Student: A tryptophan sits in a loop at this site on the target, a nonstructural protein, and our binder is a nanobody. Numbering runs sequentially along each chain.

Target: MSLELKVGQVWRAKRPAAAGSFLCPMINDRQIIWIDSFGSEIQYDSPSVAPGRKYPKVTREAFEKWAGREVKSELPPGGEWARWNDQDRSQNK

Starting binder: QVQLQESGGGLEQPGGSLRLSCATSGVTSEIVIKGWYRQAPGKQRELVATFNRDGNINYADFVEGRFTISRDNAKNTVYLQMNGLRPEDTAVYYCHALTRNYALQSLKDYWGQGTQVTVSS

This is the structural model for those sequences.
């Protein structure tokens, strides 16, 4: 169950969720911005991180339980988070 | 537009030292990560050292105590002190910045033009 995690990668959840602005929701992917020297903690940015807040830190185990697949190469070429669509949105309605 | 200007590369002997600098200008959004990557001929670009806005630092395994990243926030400048240089450290070293623009929901990577570091064999 060990993933090859590296700073700069963008990971998508096993069960993707929406985040970001109400009018333009994004897929709540996580970009790895730091891994501690022992590889046991992961810090990430995501559309859900508000301006001025510290970036979330989670254990490697928690990150790997959440992470489905690495998606950096699939993001828009202009350098944007992926937009939410009907396939990625919750079907709660 | 964000611009990165590198300096400090050159030719060194094994065991020698170099100090790289990277000044950043044109920043209109938050810098999430800033640091250094390198690329040797025929190889993929790889992380050397980065720090993030929260002050956490990441070094590649091959660095193992030989290089030190530091910053001067007043000058918007990041440094890489390279000690104990080895021939395998020969590469073009690139300054990198990852920015976040909340209005555009951006993940922008910016790269300098690179500075050559050559360590004789």
């Amino acid at each position: 169950m060990s993933l090859e995690l590296k700073v700069g990668q963008v990971w998508r959840a096993k069960r993707p969720a929406a985040a970001g602005s109400f009018l333009c929701p994004m897929i709540n992917d996580r970009q790895i911005i730091w891994i501690d020297s022992f590889g046991s903690e992961i810090q990430y940015d995501s559309p859900s991180v508000a301006p001025g807040r510290k970036y979330p830190k989670v254990t490697r185990e928690a990150f790997e339980k959440w992470a489905g697949r690495e998606v950096k190469s699939e993001l828009p070429p202009g350098g944007e988070w992926a937009r939410w669509n009907d396939q990625d949105r919750s079907q709660n309605k | 537009q964000v611009q990165l200007q590198e300096s400090g590369g050159g030719l060194e002997q094994p065991g020698g030292s170099l100090r790289l600098s990277c000044a950043t200008s044109g920043v209109t959004s938050e810098i999430v990560i800033k640091g250094w990557y390198r690329q040797a001929p025929g190889k993929q670009r790889e992380l050397v050292a980065t720090f993030n806005r929260d002050g956490n630092i990441n070094y590649a395994d091959f660095v193992e105590g030989r290089f030190t990243i530091s910053r001067d926030n007043a000058k918007n400048t990041v440094y890489l002190q390279m000690n104990g240089l080895r021939p395998e450290d020969t590469a073009v070293y690139y300054c990198h910045a990852l920015t976040r623009n909340y209005a555009l929901q951006s993940l922008k990577d910016y790269w300098g033009q690179g500075t050559q570091v050559t360590v004789s064999s």

Tutor: That is the target's Trp81. Every structure and binding effect here is a computed estimate, not a measurement.

Student: With tyrosine in place of the binder's Glu30, isoleucine in place of Asn56, proline in place of Arg100 and arginine in place of Tyr102, is the complex more or less stable?

Tutor: Far less stable, by prediction, with no reliable pose. Proline cannot keep Arg100's salt bridge to the target's Asp45, nor isoleucine Asn56's side-chain hydrogen bond to the target's Gln43. Either could matter.

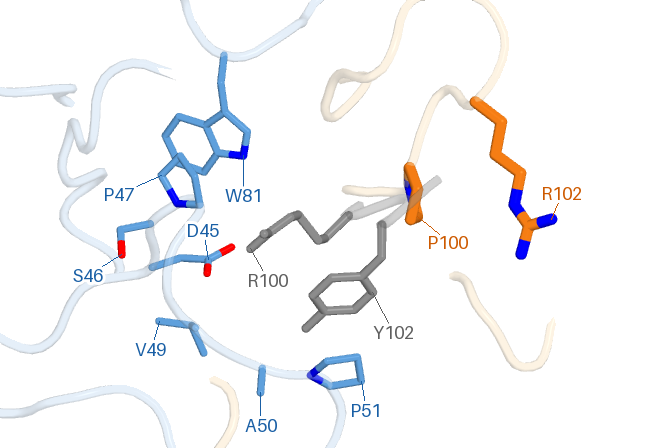
Arginine at 102 and proline at 100, overlaid on the earlier pose near target Asp45 and Pro51, with old side chains gray, new ones orange and target residues blue. The close-ups each come from a single predicted structure, whose polar contacts are dashed; the text goes by what most predictions agree on, which may be fewer bonds.

Student: Is binding favoured by valine in place of Tyr102, alanine in place of Ser106 and threonine in place of Leu107, all in CDR3?

Tutor: Predicted to be favoured, so this variant becomes the current lead. Val102 gives up the target's Ala50 but still touches Pro51, Ala106 settles against its Glu80, and Thr107 keeps the backbone hydrogen bond to its Gly79. The binder's Arg100 also gains a bond to the target's Val49 backbone. No mutation can be credited alone.

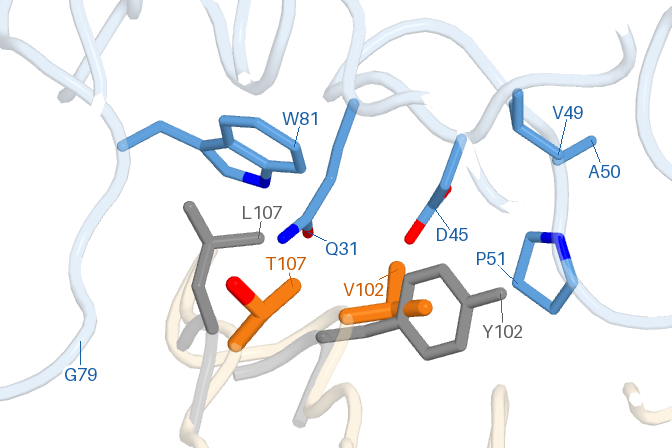
Threonine at 107 and valine at 102, with target Pro51, Gly79 and Trp81.

Student: Would valine in place of both Asn56 and Leu104, tyrosine in place of Leu98 and glycine in place of Ala106 destabilise the complex?

Tutor: Yes, severely, the prediction suggests, and no dependable pose emerges. Valine lacks Asn56's amide, tyrosine may crowd the target's Gln31, and glycine has no side chain to offer its Glu80.

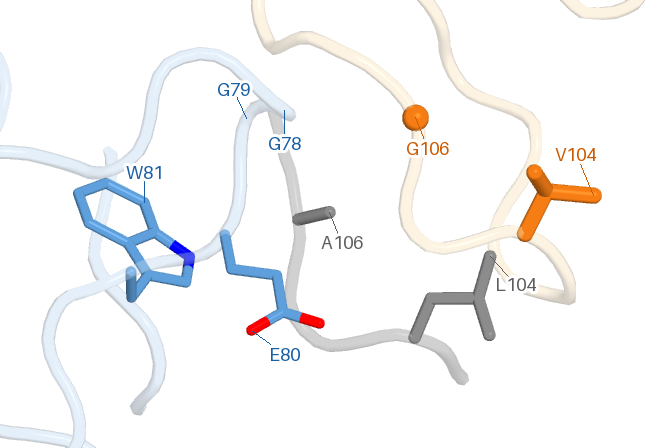
Glycine at 106 and valine at 104, overlaid on the earlier pose near target Glu80.

Student: How stable is it with aspartate in place of Glu30, glutamine in place of Asn56 and lysine in place of Arg100?

Tutor: Much less stable in the model, which cannot place the binder confidently. These mutations preserve chemistry but alter geometry. Lysine may not bridge the target's Asp45 and Val49 backbone as arginine's branched tip does.

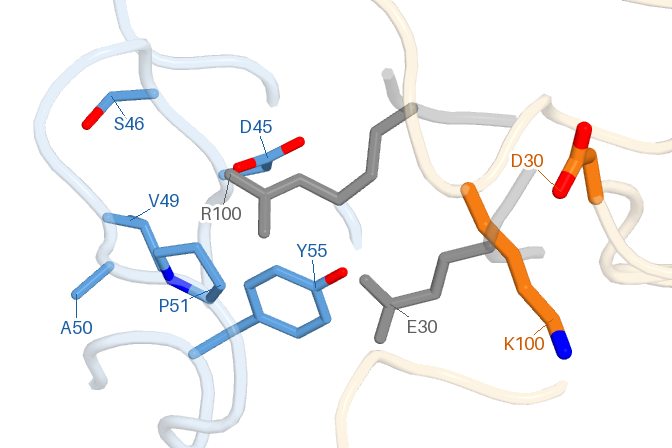
Lysine at 100 and aspartate at 30, overlaid on the earlier pose near target Asp45 and Tyr55.

Student: Is binding favoured by glutamate in place of Asp54, aspartate in place of Asn58, phenylalanine in place of Ala106 and valine in place of Thr107?

Tutor: Strongly disfavoured, as computed, with the pose uncertain. In CDR2, Asp54 hydrogen-bonds to the target's Gln43 and Tyr55, and Asn58 to its Ile35 backbone. Extra length or charge may upset these bonds, though the CDR3 mutations could contribute.

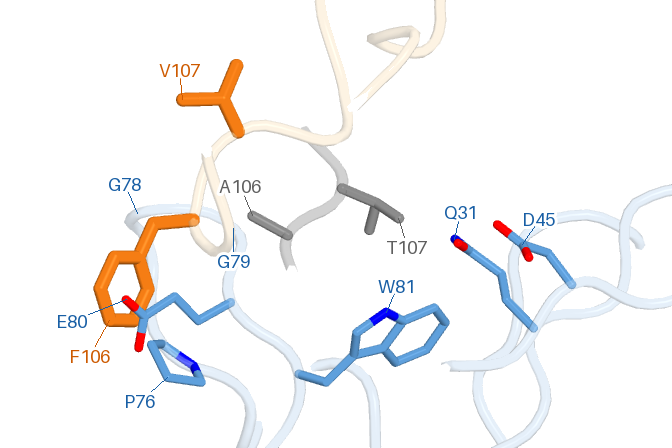
Valine at 107 and phenylalanine at 106, overlaid on the earlier pose near target Gly79 and Trp81.

Student: Would leucine in place of the binder's Ile33, valine in place of Ala103, phenylalanine in place of Gln105 and arginine in place of Lys108 destabilise it?

Tutor: No, it is predicted to be stabilised, and all four carry forward. Phe105 retains the backbone bond to the target's Trp81 and lies against Gly20 as well as Met26, plausible partners for a nonpolar ring. Arg108 now bonds to the target's Gly78 backbone. Leu33 still touches the target's Ile33, and Val103 makes no lasting contact. The credit belongs to the group.

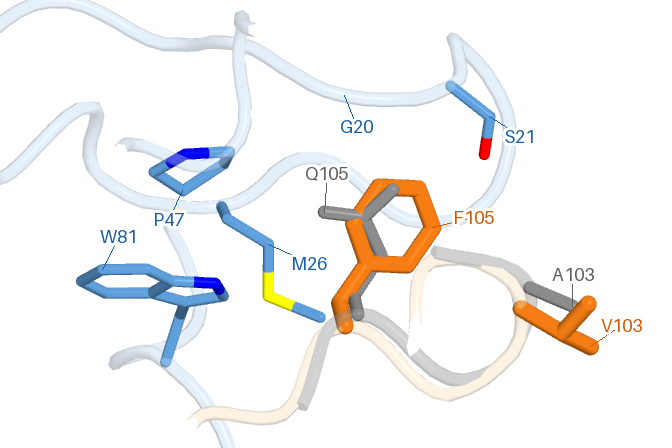
Phenylalanine at 105 and valine at 103, with target Gly20, Met26 and Trp81.

Student: More or less stable with lysine in place of Asn52, tyrosine in place of Asn56 and valine in place of Leu98?

Tutor: Far less, by prediction, and without a trustworthy pose. Both asparagines hydrogen-bond to the target's Gln43, and larger replacements may not fit against that strand.

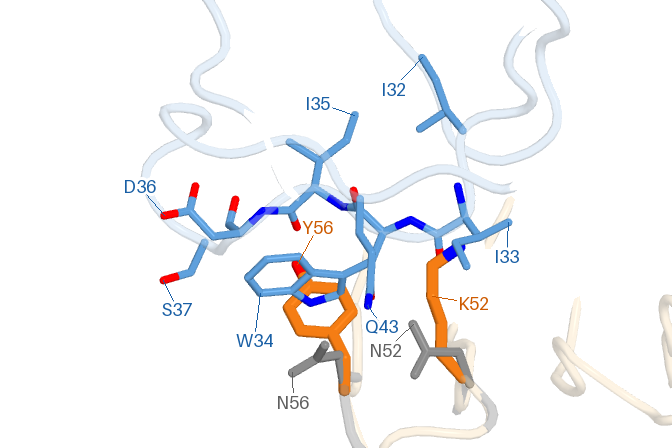
Lysine at 52 and tyrosine at 56, overlaid on the earlier pose near target Trp34 and Gln43.

Student: Is binding favoured by methionine in place of Ala106?

Tutor: Favoured, the model says, making this the current lead. Alanine only grazes the target's loop by now, whereas methionine rests on Gly79 and Glu80. Its long, flexible chain presumably covers surface that alanine leaves bare.

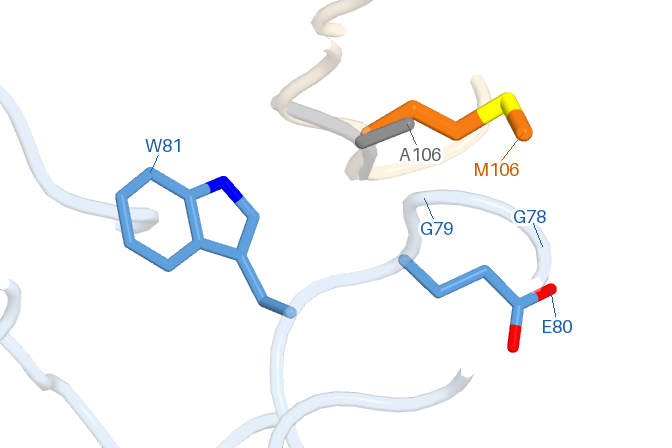
Methionine at 106, with target Gly79 and Glu80.

Student: Would threonine in place of Asn52, methionine in place of Asp54, phenylalanine in place of Asn58 and isoleucine in place of Arg100 destabilise it?

Tutor: Yes, greatly, as modelled, and the binder docks differently. These positions lose their polar links to the target's Gln43, Ile35 and Asp45, while Met54 and Ile100 land on its Met26. Nonpolar contact apparently does not compensate.

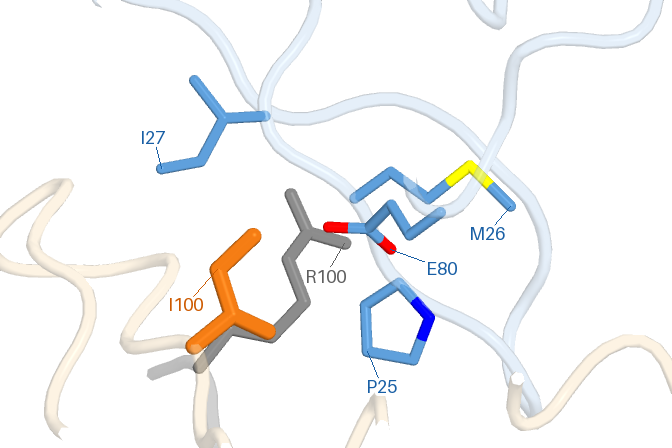
Isoleucine at 100 near target Met26 and Ile27, with the old binder overlaid on the new pose.

Student: What happens to stability with glutamate in place of Leu33, in CDR1?

Tutor: It is predicted to fall sharply, leaving no convincing pose. Leucine only brushes the target's Val7 and Ile33, so the cost may come from putting a charge beside hydrophobic residues.

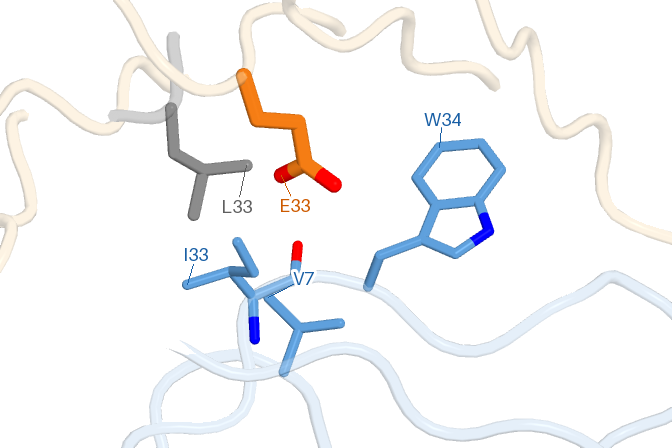
Glutamate at 33, with target Val7, Ile33 and Trp34.

Student: Is binding favoured by lysine in place of Glu30, alanine in place of Val32 and phenylalanine in place of Leu33?

Tutor: Heavily disfavoured in the prediction, with no settled pose. In the current lead, Glu30 hydrogen-bonds to the target's Tyr55, and Val32 nestles against its Ile33 and Tyr55. Charge reversal, lost packing or added bulk could each be responsible.

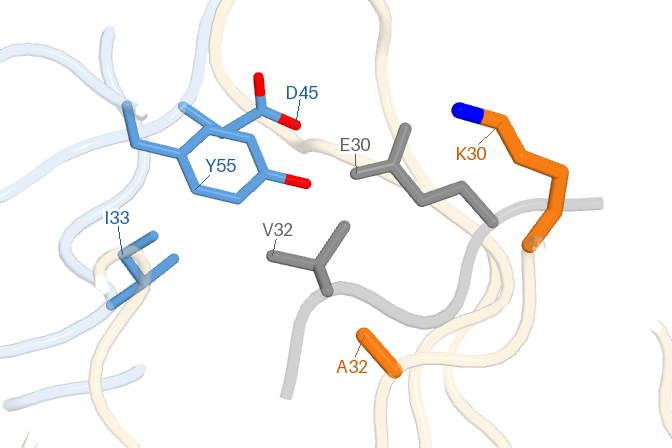
Lysine at 30 and alanine at 32, overlaid on the earlier pose near target Ile33 and Tyr55.

Student: Would tyrosine in place of Glu30, isoleucine in place of Leu98 and serine in place of Phe105 destabilise it?

Tutor: Yes, markedly, the model suggests, and the pose is unresolved. Serine is probably too small to cover the target's Gly20 and Met26, but its effect is not isolated.

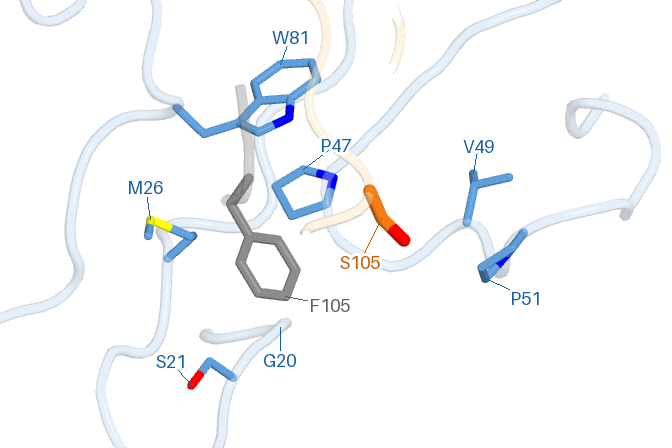
Serine at 105, overlaid on the earlier pose near target Gly20 and Met26.

Student: More or less stable with phenylalanine in place of Val32?

Tutor: Much less, as computed. The binder shifts pose, and Phe32 merely skims the target's Gly78. The space by its Ile33 and Tyr55 seems too tight for a ring.

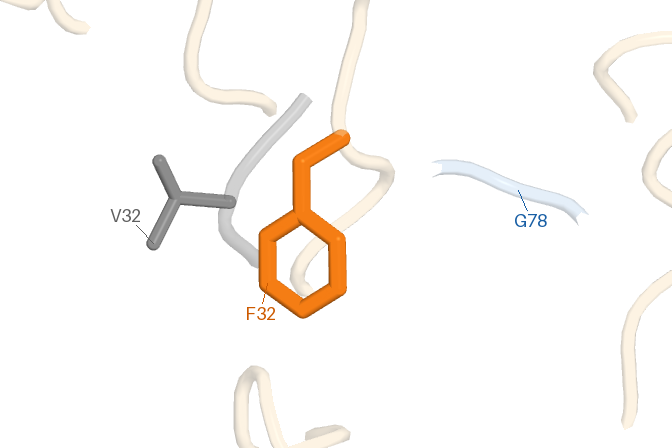
Phenylalanine at 32 near target Gly78, with the old binder overlaid on the new pose.

Student: Is binding favoured by phenylalanine in place of Asn52, proline in place of Arg53 and glutamine in place of Asn56?

Tutor: Predicted to be strongly disfavoured, with no credible pose. Phenylalanine cannot hydrogen-bond to the target's Gln43, glutamine may overshoot it, and proline may distort CDR2 where Arg53 leans on the target's Tyr55.

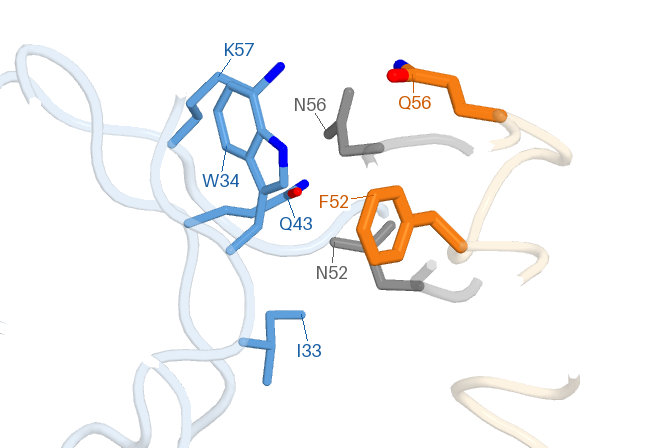
Phenylalanine at 52 and glutamine at 56, with target Trp34 and Gln43.

Student: Would threonine in place of Arg100 destabilise it?

Tutor: Yes, a large loss is predicted. Threonine hydrogen-bonds to the target's Asp45, but the salt bridge, the bond to Val49 and the packing on Tyr55 disappear. Both charge and reach appear to matter.

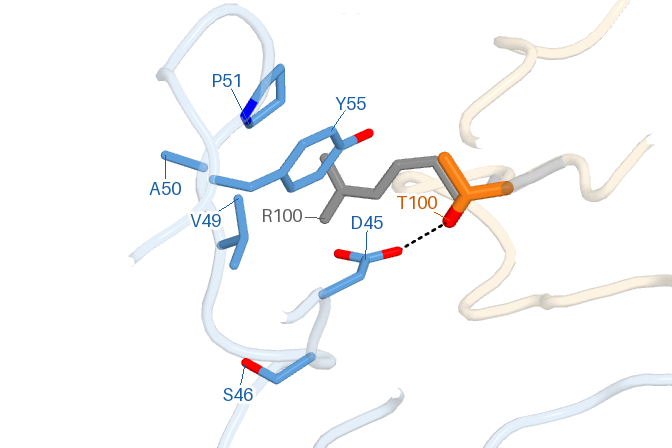
Threonine at 100, with target Asp45, Val49 and Tyr55.

Student: And stability with aspartate in place of Glu30, threonine in place of Asn52, leucine in place of Val102 and arginine in place of Leu104?

Tutor: Far lower, by prediction. Arg104 gains contact with the target's Pro47 and Pro51, but Asp30 loses its bond to Tyr55, Thr52 its bond to Gln43, and Leu102 its hold on Pro51. The losses seemingly outweigh the gain.

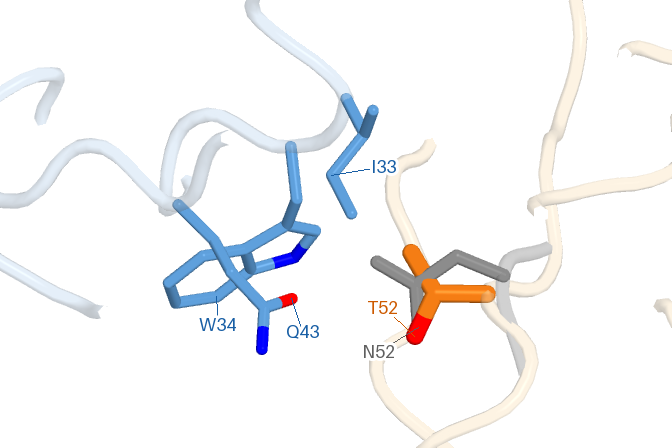
Threonine at 52, with target Ile33, Trp34 and Gln43.

Student: Which design comes out best?

Tutor: The variant that adds Met106, predicted to bind far better than the start. It also carries Leu33, Val102, Val103, Phe105, Thr107 and Arg108.

Final binder: QVQLQESGGGLEQPGGSLRLSCATSGVTSEIVLKGWYRQAPGKQRELVATFNRDGNINYADFVEGRFTISRDNAKNTVYLQMNGLRPEDTAVYYCHALTRNVVLFMTRDYWGQGTQVTVSS

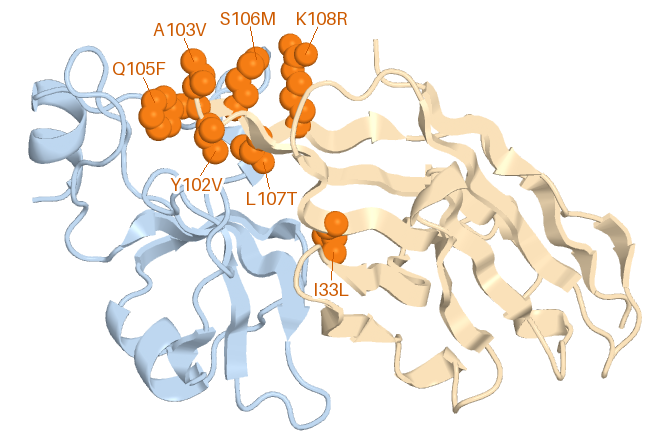
The final complex, target pale blue and binder pale orange, with changed side chains as orange spheres.

Student: So what does this target want?

Tutor: The predictions favour a long, positive Arg100 facing the target's Asp45, a compact Val32 against its Ile33 and Tyr55, and a nonpolar residue at binder position 33. They favour methionine at 106 and, less certainly, phenylalanine at 105, where CDR3's backbone pairs with the target's Gly79 and Trp81. Short polar Asn52, Asp54 and Asn56 around the target's Gln43, and Asn58 by its Ile35, look worth keeping, though none is tested alone. Avoid a ring at 32, a negative charge at 33 and a short, neutral side chain at 100.